Designing a minibinder against a Bradyrhizobium two-component response regulator

How can a single helix cover a nonpolar patch while also accommodating the charges along its rim? That is the problem posed by this site on a two-component response regulator from Bradyrhizobium. Leucine, isoleucine, phenylalanine and proline offer surface to bury, but nearby acidic groups and a lysine are costly to strip of water unless they gain a partner.

Target sequence: MIDAVRVLVVEDEALICSFIEDALSDGGFQACSVSSGEAALSTFCDGCEGCRALLTDVNLGDGITGWELARRIREITPGFPVVYMTSASAPDWKSQGVDGSVLIEKPFAPAQLAAAVSQLLDTRA

Starting minibinder, 74 residues: NHNSPAQQRRIPMYMERIEELLEEAAESDDPEEIAELVEDAIENIENLIEEGASRVDIFYGLFALYTLLKQKAQ

Predicted starting complex, target first:
């Protein structure tokens, strides 16, 4: 079984999630997609084995935010690579983003997404 | 990619036009101008489909359009 690097993707909009899955696949990654921060935590804890990075929208609807999600994942796995996605200007990233994270603004091109993930994984290898 | 050389040139042109139109719409406060720019962006997305653009390129066009519309609905 080929072991493409897995990325835990947290995006509550189905259209955007489909785009992300395609963009990651073209970049040589495999998406493990969920639609809420709570589902992401459950998946991370219960067996997203081989997940090497978190790719999360900041705004996840009524549940926990991507900021809180990333902090909780970092409590479980210190230094876990994180990419945040946002629709708005992100002054909050400097104060709320976990150390060493990357922020990308929507809409982003497929290559832009793949490069952000690759950059984080290369720095941490 | 199995597209002809002409299609390979046109697909990036449509992608650039979608981005340009939606950036202009994002900067506009005029509802009629926004509607015209969005209609033109939709036409360019339709052209991507007609030219046989990859699934990821078509979804990028839709993603960019959706992002603009969500921003304007705020």
């Amino acid at each position: 079984m080929i072991d493409a690097v897995r990325v835990l993707v947290v995006e509550d909009e189905a259209l955007i999630c489909s785009f992300i899955e395609d963009a990651l696949s073209d970049g040589g990654f495999q998406a493990c997609s969920v639609s809420s921060g709570e589902a992401a935590l459950s998946t991370f804890c219960d067996g997203c084995e081989g997940c090497r990075a978190l790719l999360t929208d900041v705004n996840l609807g009524d549940g926990i935010t991507g900021w809180e999600l990333a902090r909780r994942i970092r409590e479980i796995t210190p230094g876990f690579p994180v990419v945040y996605m946002t629709s708005a200007s992100a002054p909050d990233w400097k104060s709320q983003g976990v150390d060493g994270s990357v922020l990308i603004e929507k809409p982003f091109a497929p290559a832009q997404l793949a490069a952000a993930v690759s950059q984080l994984l290369d720095t941490r290898a | 990619n199995h597209n002809s050389p002409a299609q390979q040139r046109r697909i990036p042109m449509y992608m650039e036009r979608i981005e340009e139109l939606l950036e202009e719409a994002a900067e506009s406060d005029d509802p009629e101008e926004i509607a015209e720019l969005v209609e033109d962006a939709i036409e360019n997305i339709e052209n991507l489909i007609e030219e046989g653009a990859s699934r990821v390129d078509i979804f990028y066009g839709l993603f960019a359009l959706y992002t603009l519309l969500k921003q304007k609905a705020q």

The target's L15, I16 and F19 lie on a helix, next to a loop that runs from K106 through A109 into P110, with E13 and D22 at the edges. The binder meets this surface with helix 3. Every structure and outcome here reflects a computed view of the interface, with nothing measured in a laboratory. Each candidate is compared with its parent, the best design up to that point.

Candidate 1. The binder's F63 sits midway along the contact face, against target I16, F19, K106, P107 and F108. Introduce F63→M and what you get is a large decline in predicted binding. The candidate has no reliable placement on the target, so its contacts cannot be read. A flexible methionine probably substitutes poorly for a flat, rigid ring here.

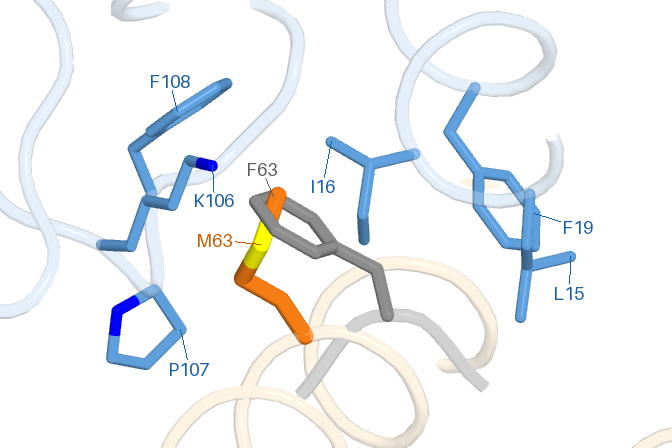
F63→M, with the old side chain in gray, the new one in orange, and target residues including I16, F19 and F108 in blue. Here and below, any dashes link polar atoms that lie close in one sampled model; the text counts only contacts that most of the models share.

Candidate 2. The mutations are F59→Y, Y60→M and A64→I. In the parent, F59 touches target L15, S18 and F19, Y60 covers F19, F108, A109 and P110, and A64 meets P107. The verdict on the trio is sharply reduced binding in the prediction. The modelled complex is too uncertain to interpret, and the loss cannot be assigned to any one mutation.

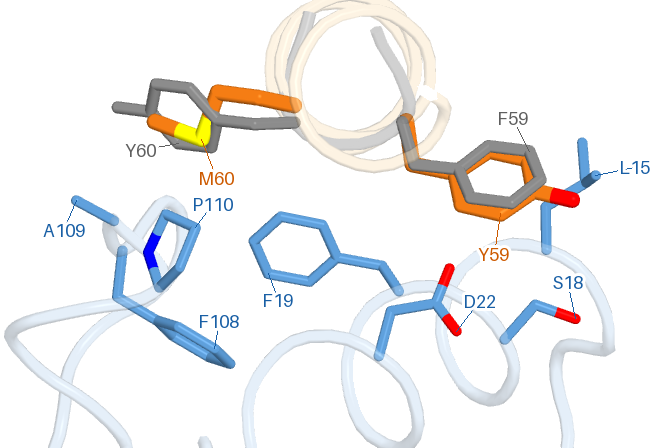
Y60→M and F59→Y near target L15, F19, F108 and P110.

Candidate 3. The binder's R55 leans on target D22 and forms a salt bridge with it. Here's what R55→H does to this binder: it lowers predicted affinity. No dependable binding geometry emerges. Histidine is shorter than arginine and mostly uncharged at neutral pH, so losing the charge pair is a plausible cause.

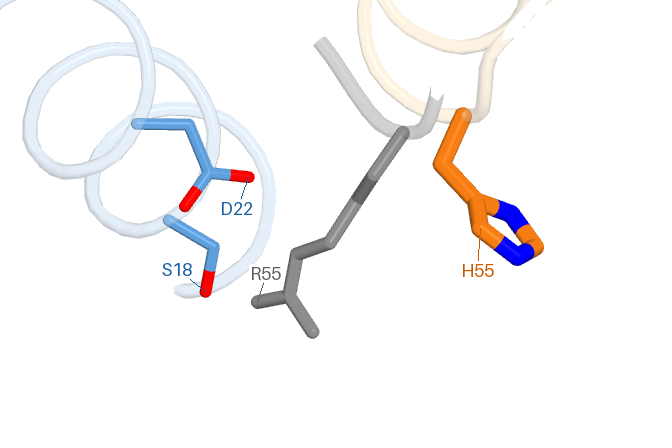
R55→H beside target S18 and D22.

Candidate 4. F63→Y adds a hydroxyl to the binder ring lodged between target I16, F19 and the K106 to F108 stretch. Introduce it and computed binding declines. Where the tyrosine would sit is unresolved, but its hydroxyl may lack room or a hydrogen-bond partner. The starting design remains the parent.

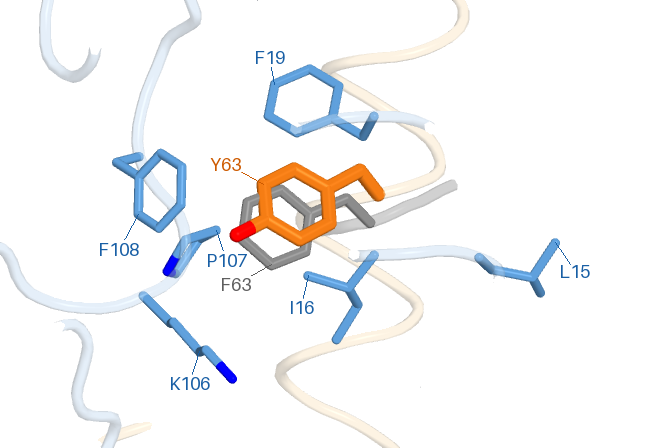
F63→Y among target I16, F19, K106, P107 and F108.

Candidate 5. The binder's A64 offers only a methyl side chain to target P107. The verdict on A64→Q is improved predicted binding, and this candidate becomes the parent. Glutamine touches the same proline and gains no new partner, so the contacts alone do not explain the improvement. A larger side chain may simply cover more of the proline ring.

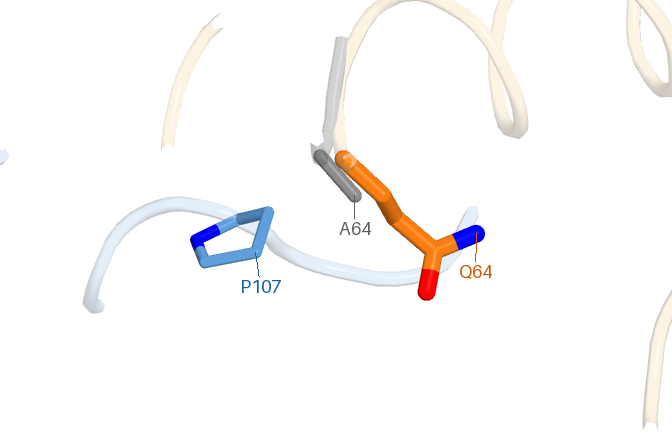
A64→Q next to target P107.

Candidate 6. F59→W, L62→F and F63→W enlarge three binder side chains. In the parent, F59 contacts target L15, S18, F19 and D22, L62 rests on L15, and F63 occupies its pocket between helix and loop. Here's what the set does: it lowers modelled affinity. W63 retains the pocket contacts, W59 keeps only L15 and F19, and F62 finds no lasting partner. Elsewhere, binder Y60 gains target P107, but V56 loses F19 and Y66 loses E13, hydrogen bond included. The combined bulk may shift how the helix sits.

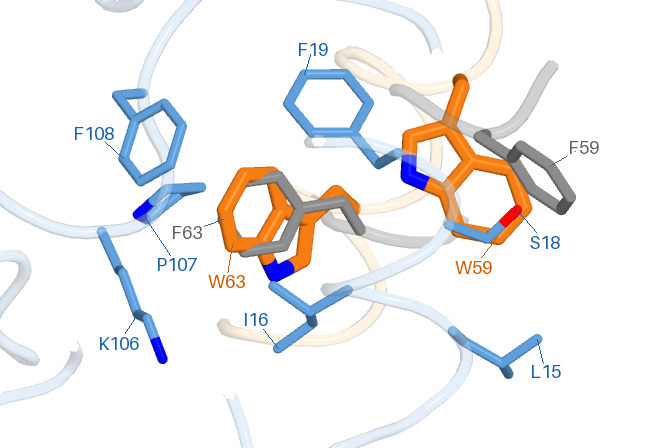
F63→W and F59→W with target L15, I16, F19 and P107.

Candidate 7. The parent's Q64 lies against target P107. Introduce Q64→I and what you get is essentially no shift in predicted binding, so glutamine stays. Isoleucine also touches P107. That polar and nonpolar residues perform alike suggests that size beyond alanine matters more here than the amide group.

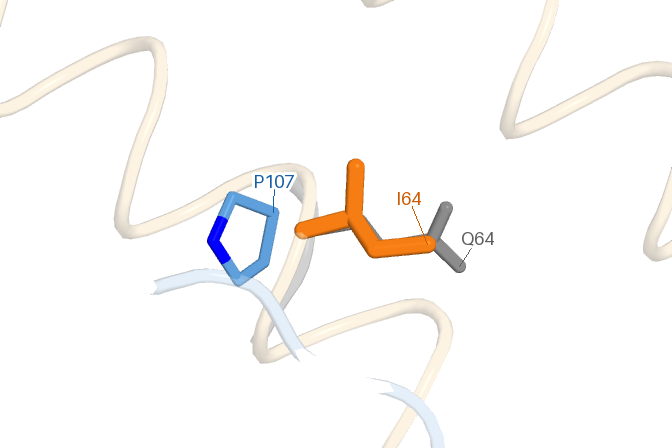
Q64→I next to target P107.

Candidate 8. The binder's Y66 hydrogen-bonds to target E13 and lies against E13, L15 and I16. The verdict on Y66→H is improved computed binding, and the mutation is carried forward alongside Q64. Histidine preserves the hydrogen bond and the L15 and I16 contacts but no longer presses against E13. The smaller ring may satisfy the carboxylate with less crowding.

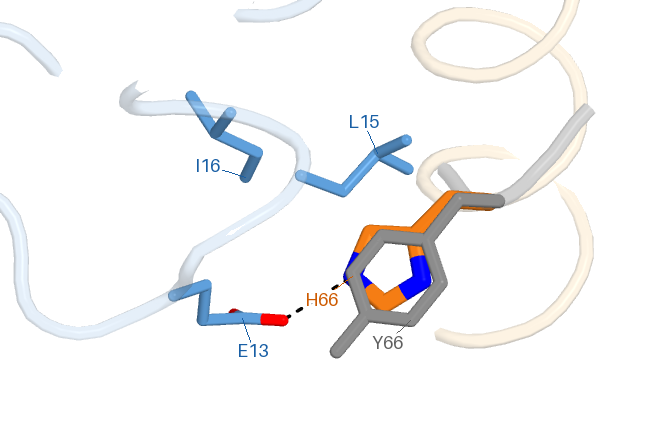
Y66→H with target E13, L15 and I16.

Candidate 9. This candidate combines Y60→W, L62→F and H66→Y. Beforehand, binder Y60 spans target F19 and F108 through P110, L62 touches L15, and H66 engages E13, L15 and I16. Here's what the combination does: it greatly lowers predicted affinity. W60 adds P107, F62 makes no consistent contact, and Y66 bonds to E13 but misses L15. Uncovering L15 may contribute, as may undoing the histidine substitution, though the effects cannot be separated.

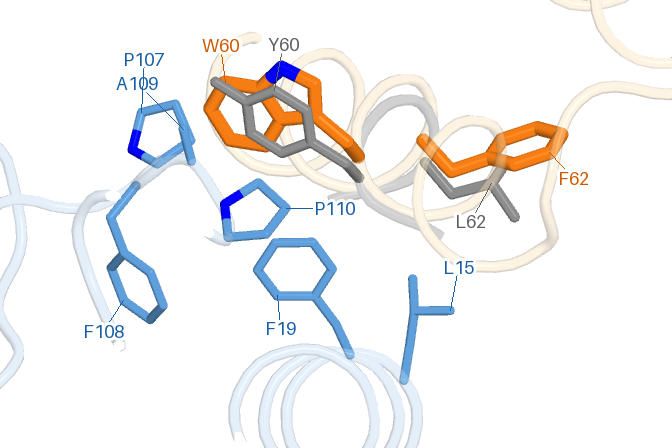
Y60→W and L62→F near target L15, F19, P107 and P110.

Candidate 10. V56→K, F63→Y and K70→R are spread along helix 3. The parent's V56 nestles among target F19, D22, A23 and P110, F63 fills the central pocket, and K70 forms a salt bridge with E13. Introduce all three and expected binding falls steeply. No trustworthy complex is predicted. F63→Y is unfavorable alone in candidate 4, and a lysine in valine's largely nonpolar niche could add to the cost.

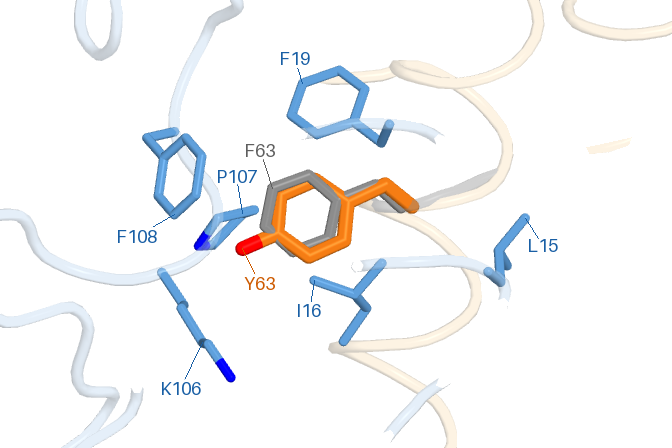
F63→Y surrounded by target L15, I16, F19 and F108.

Candidate 11. The binder's Y60 lays its ring across target F19, F108, A109 and P110. The verdict on Y60→I is greatly reduced predicted binding. The binder's position becomes uncertain, leaving no contacts to compare. A short, branched side chain probably cannot bridge the target's helix and loop as tyrosine does.

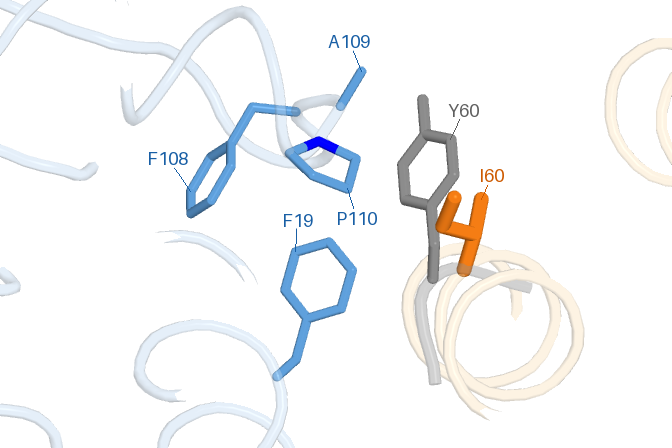
Y60→I facing target F19, F108, A109 and P110.

Candidate 12. The mutations are A6→G, F59→L and T67→E. Binder A6 lies in a loop with no persistent target contact, F59 touches target L15, S18 and F19, and T67 touches P107. Here's what they do together: they raise predicted affinity substantially, and all three pass into the new parent. E67 hydrogen-bonds to target S87 and lies along K106 and P107, L59 keeps S18 and F19, and G6 remains uninvolved. Binder K70 also comes close to target K106, a like charge. Glutamate's new bond and its negative charge near these lysines offer an attractive explanation, but its contribution is not isolated.

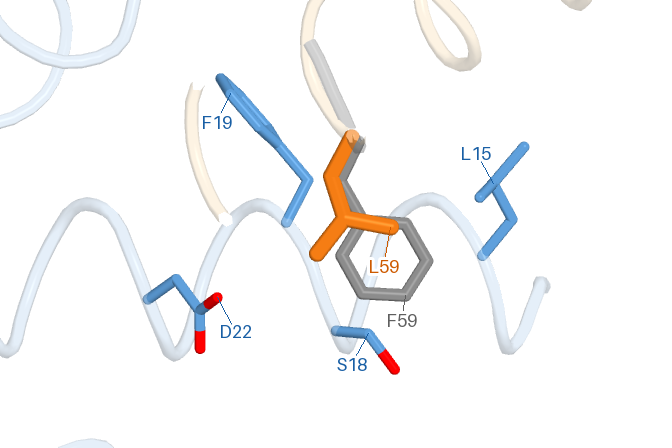
F59→L beside target L15, S18, F19 and D22.

Candidate 13. Y60→I, F63→I and H66→R replace three binder rings. Y60 and F63 share target F19 and F108, among other partners, while H66 bonds to E13 and touches L15 and I16. Introduce these mutations and what you get is a large drop in modelled binding. The candidate settles into no convincing orientation. Y60→I is very costly alone and could be sufficient, so little can be concluded about the other two.

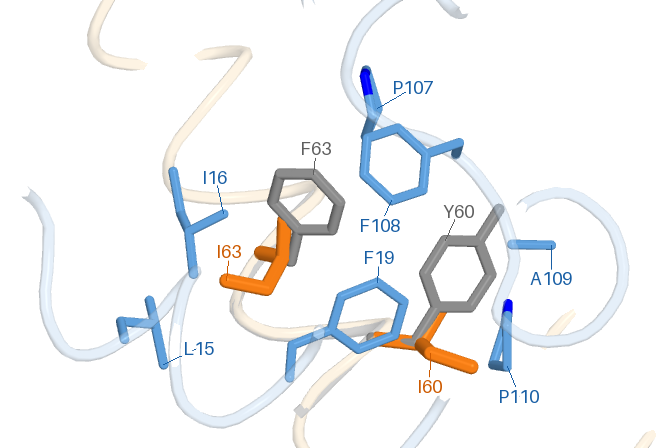
F63→I and Y60→I near target I16, F19, F108 and P110, with the candidate laid onto the parent's pose.

Candidate 14. F63→G removes the binder side chain that contacts target I16, F19, K106, P107 and F108. The verdict is much weaker predicted binding. The complex cannot be modelled with any assurance. Glycine presumably leaves the pocket empty, and its backbone flexibility may also destabilize helix 3.

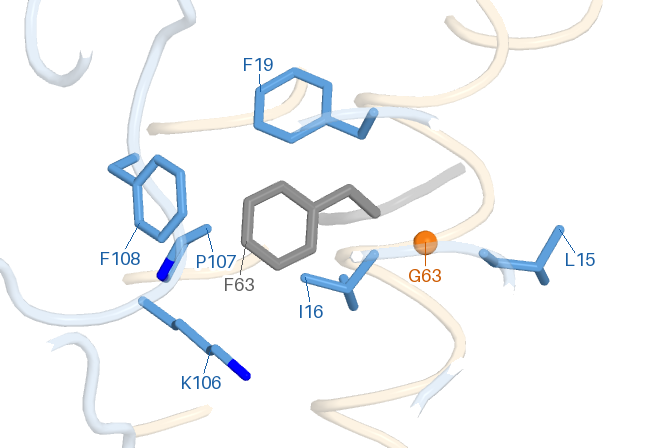
F63→G amid target I16, F19, P107 and F108.

Candidate 15. The binder's L62 touches only target L15. Here's what L62→S does to this binder: it leaves computed affinity about the same, and the parent keeps leucine. Serine still reaches L15. Its tolerance suggests a peripheral position, where leucine's nonpolar bulk contributes little.

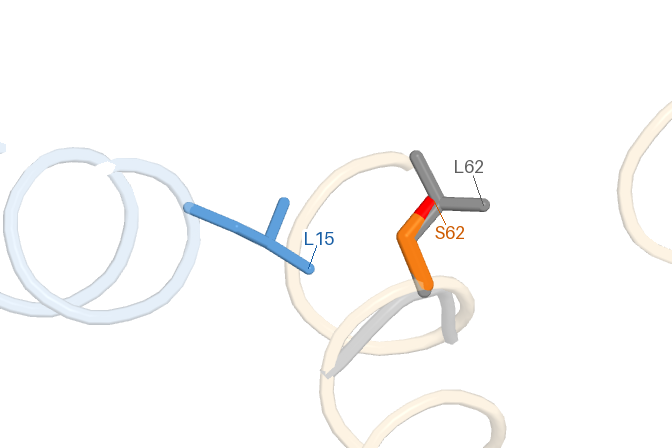
L62→S next to target L15.

Candidate 16. F63→Q puts an amide where the binder's ring meets target I16, F19 and K106 through F108. Introduce it and predicted binding declines. Glutamine holds on to I16, F19 and P107 and hydrogen-bonds to the backbone of F108, but loses the packing against K106 and F108. The new bond seems to repay only part of what the ring provides.

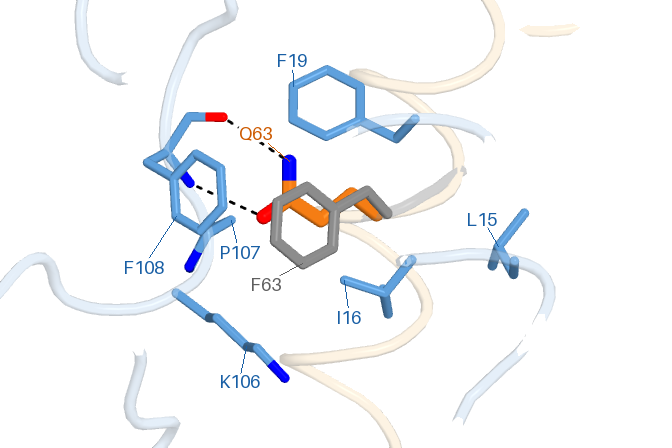
F63→Q with target I16, F19, K106, P107 and F108.

Candidate 17. F63→A trims that same binder ring, wedged between the target's helix and loop, to a methyl group. The verdict is severely reduced binding in the model. Alanine reaches only target F19, while binder L59 picks up a contact with D22. Because alanine favors helices, the loss points to an unfilled pocket more than to a disturbed backbone.

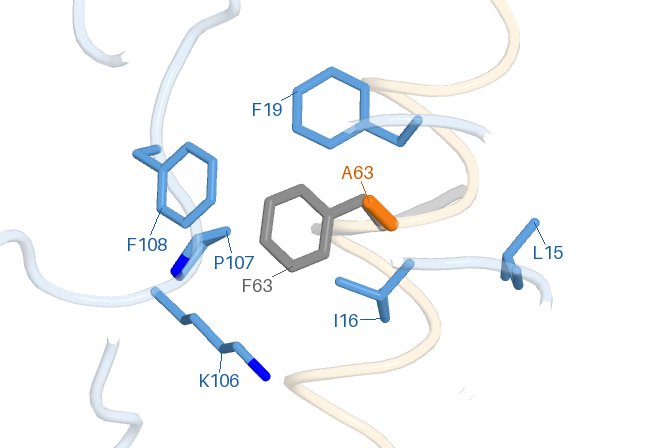
F63→A among target I16, F19, P107 and F108.

The best design overall is candidate 12, which carries A6→G, F59→L, A64→Q, Y66→H and T67→E. It is predicted to bind far better than the start, and its interface is modelled with confidence.

Final sequence: NHNSPGQQRRIPMYMERIEELLEEAAESDDPEEIAELVEDAIENIENLIEEGASRVDILYGLFQLHELLKQKAQ

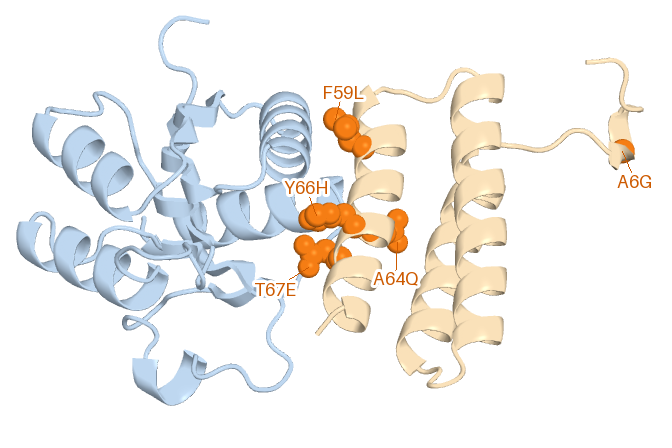
The whole final complex, with the target in pale blue, the binder in pale orange and the side chains that differ from the start as orange spheres.

What, then, does this target want? The predictions favor an aromatic core on the binder's helix: phenylalanine at 63, between target I16, F19 and the K106 to F108 stretch, and tyrosine at 60, across F19 and F108 through P110. Valine at 56 adjoins this core, though it is never varied alone. At 64, either glutamine or isoleucine suits target P107, apparently by offering more surface than alanine.

Around the rim, the predictions favor matched polar groups: binder R55 paired with target D22, and binder H66 bonded to target E13, which also holds a salt bridge with binder K70. Glutamate at 67, reaching target S87 and K106, and leucine at 59 are favored as part of a set with glycine at 6. Position 62 accepts leucine or serine.

The changes to avoid, by these predictions, are shrinking the ring at 63 or making it flexible or polar, putting isoleucine at 60, trading the arginine at 55 for histidine, and loading the contact face with several larger aromatics at once.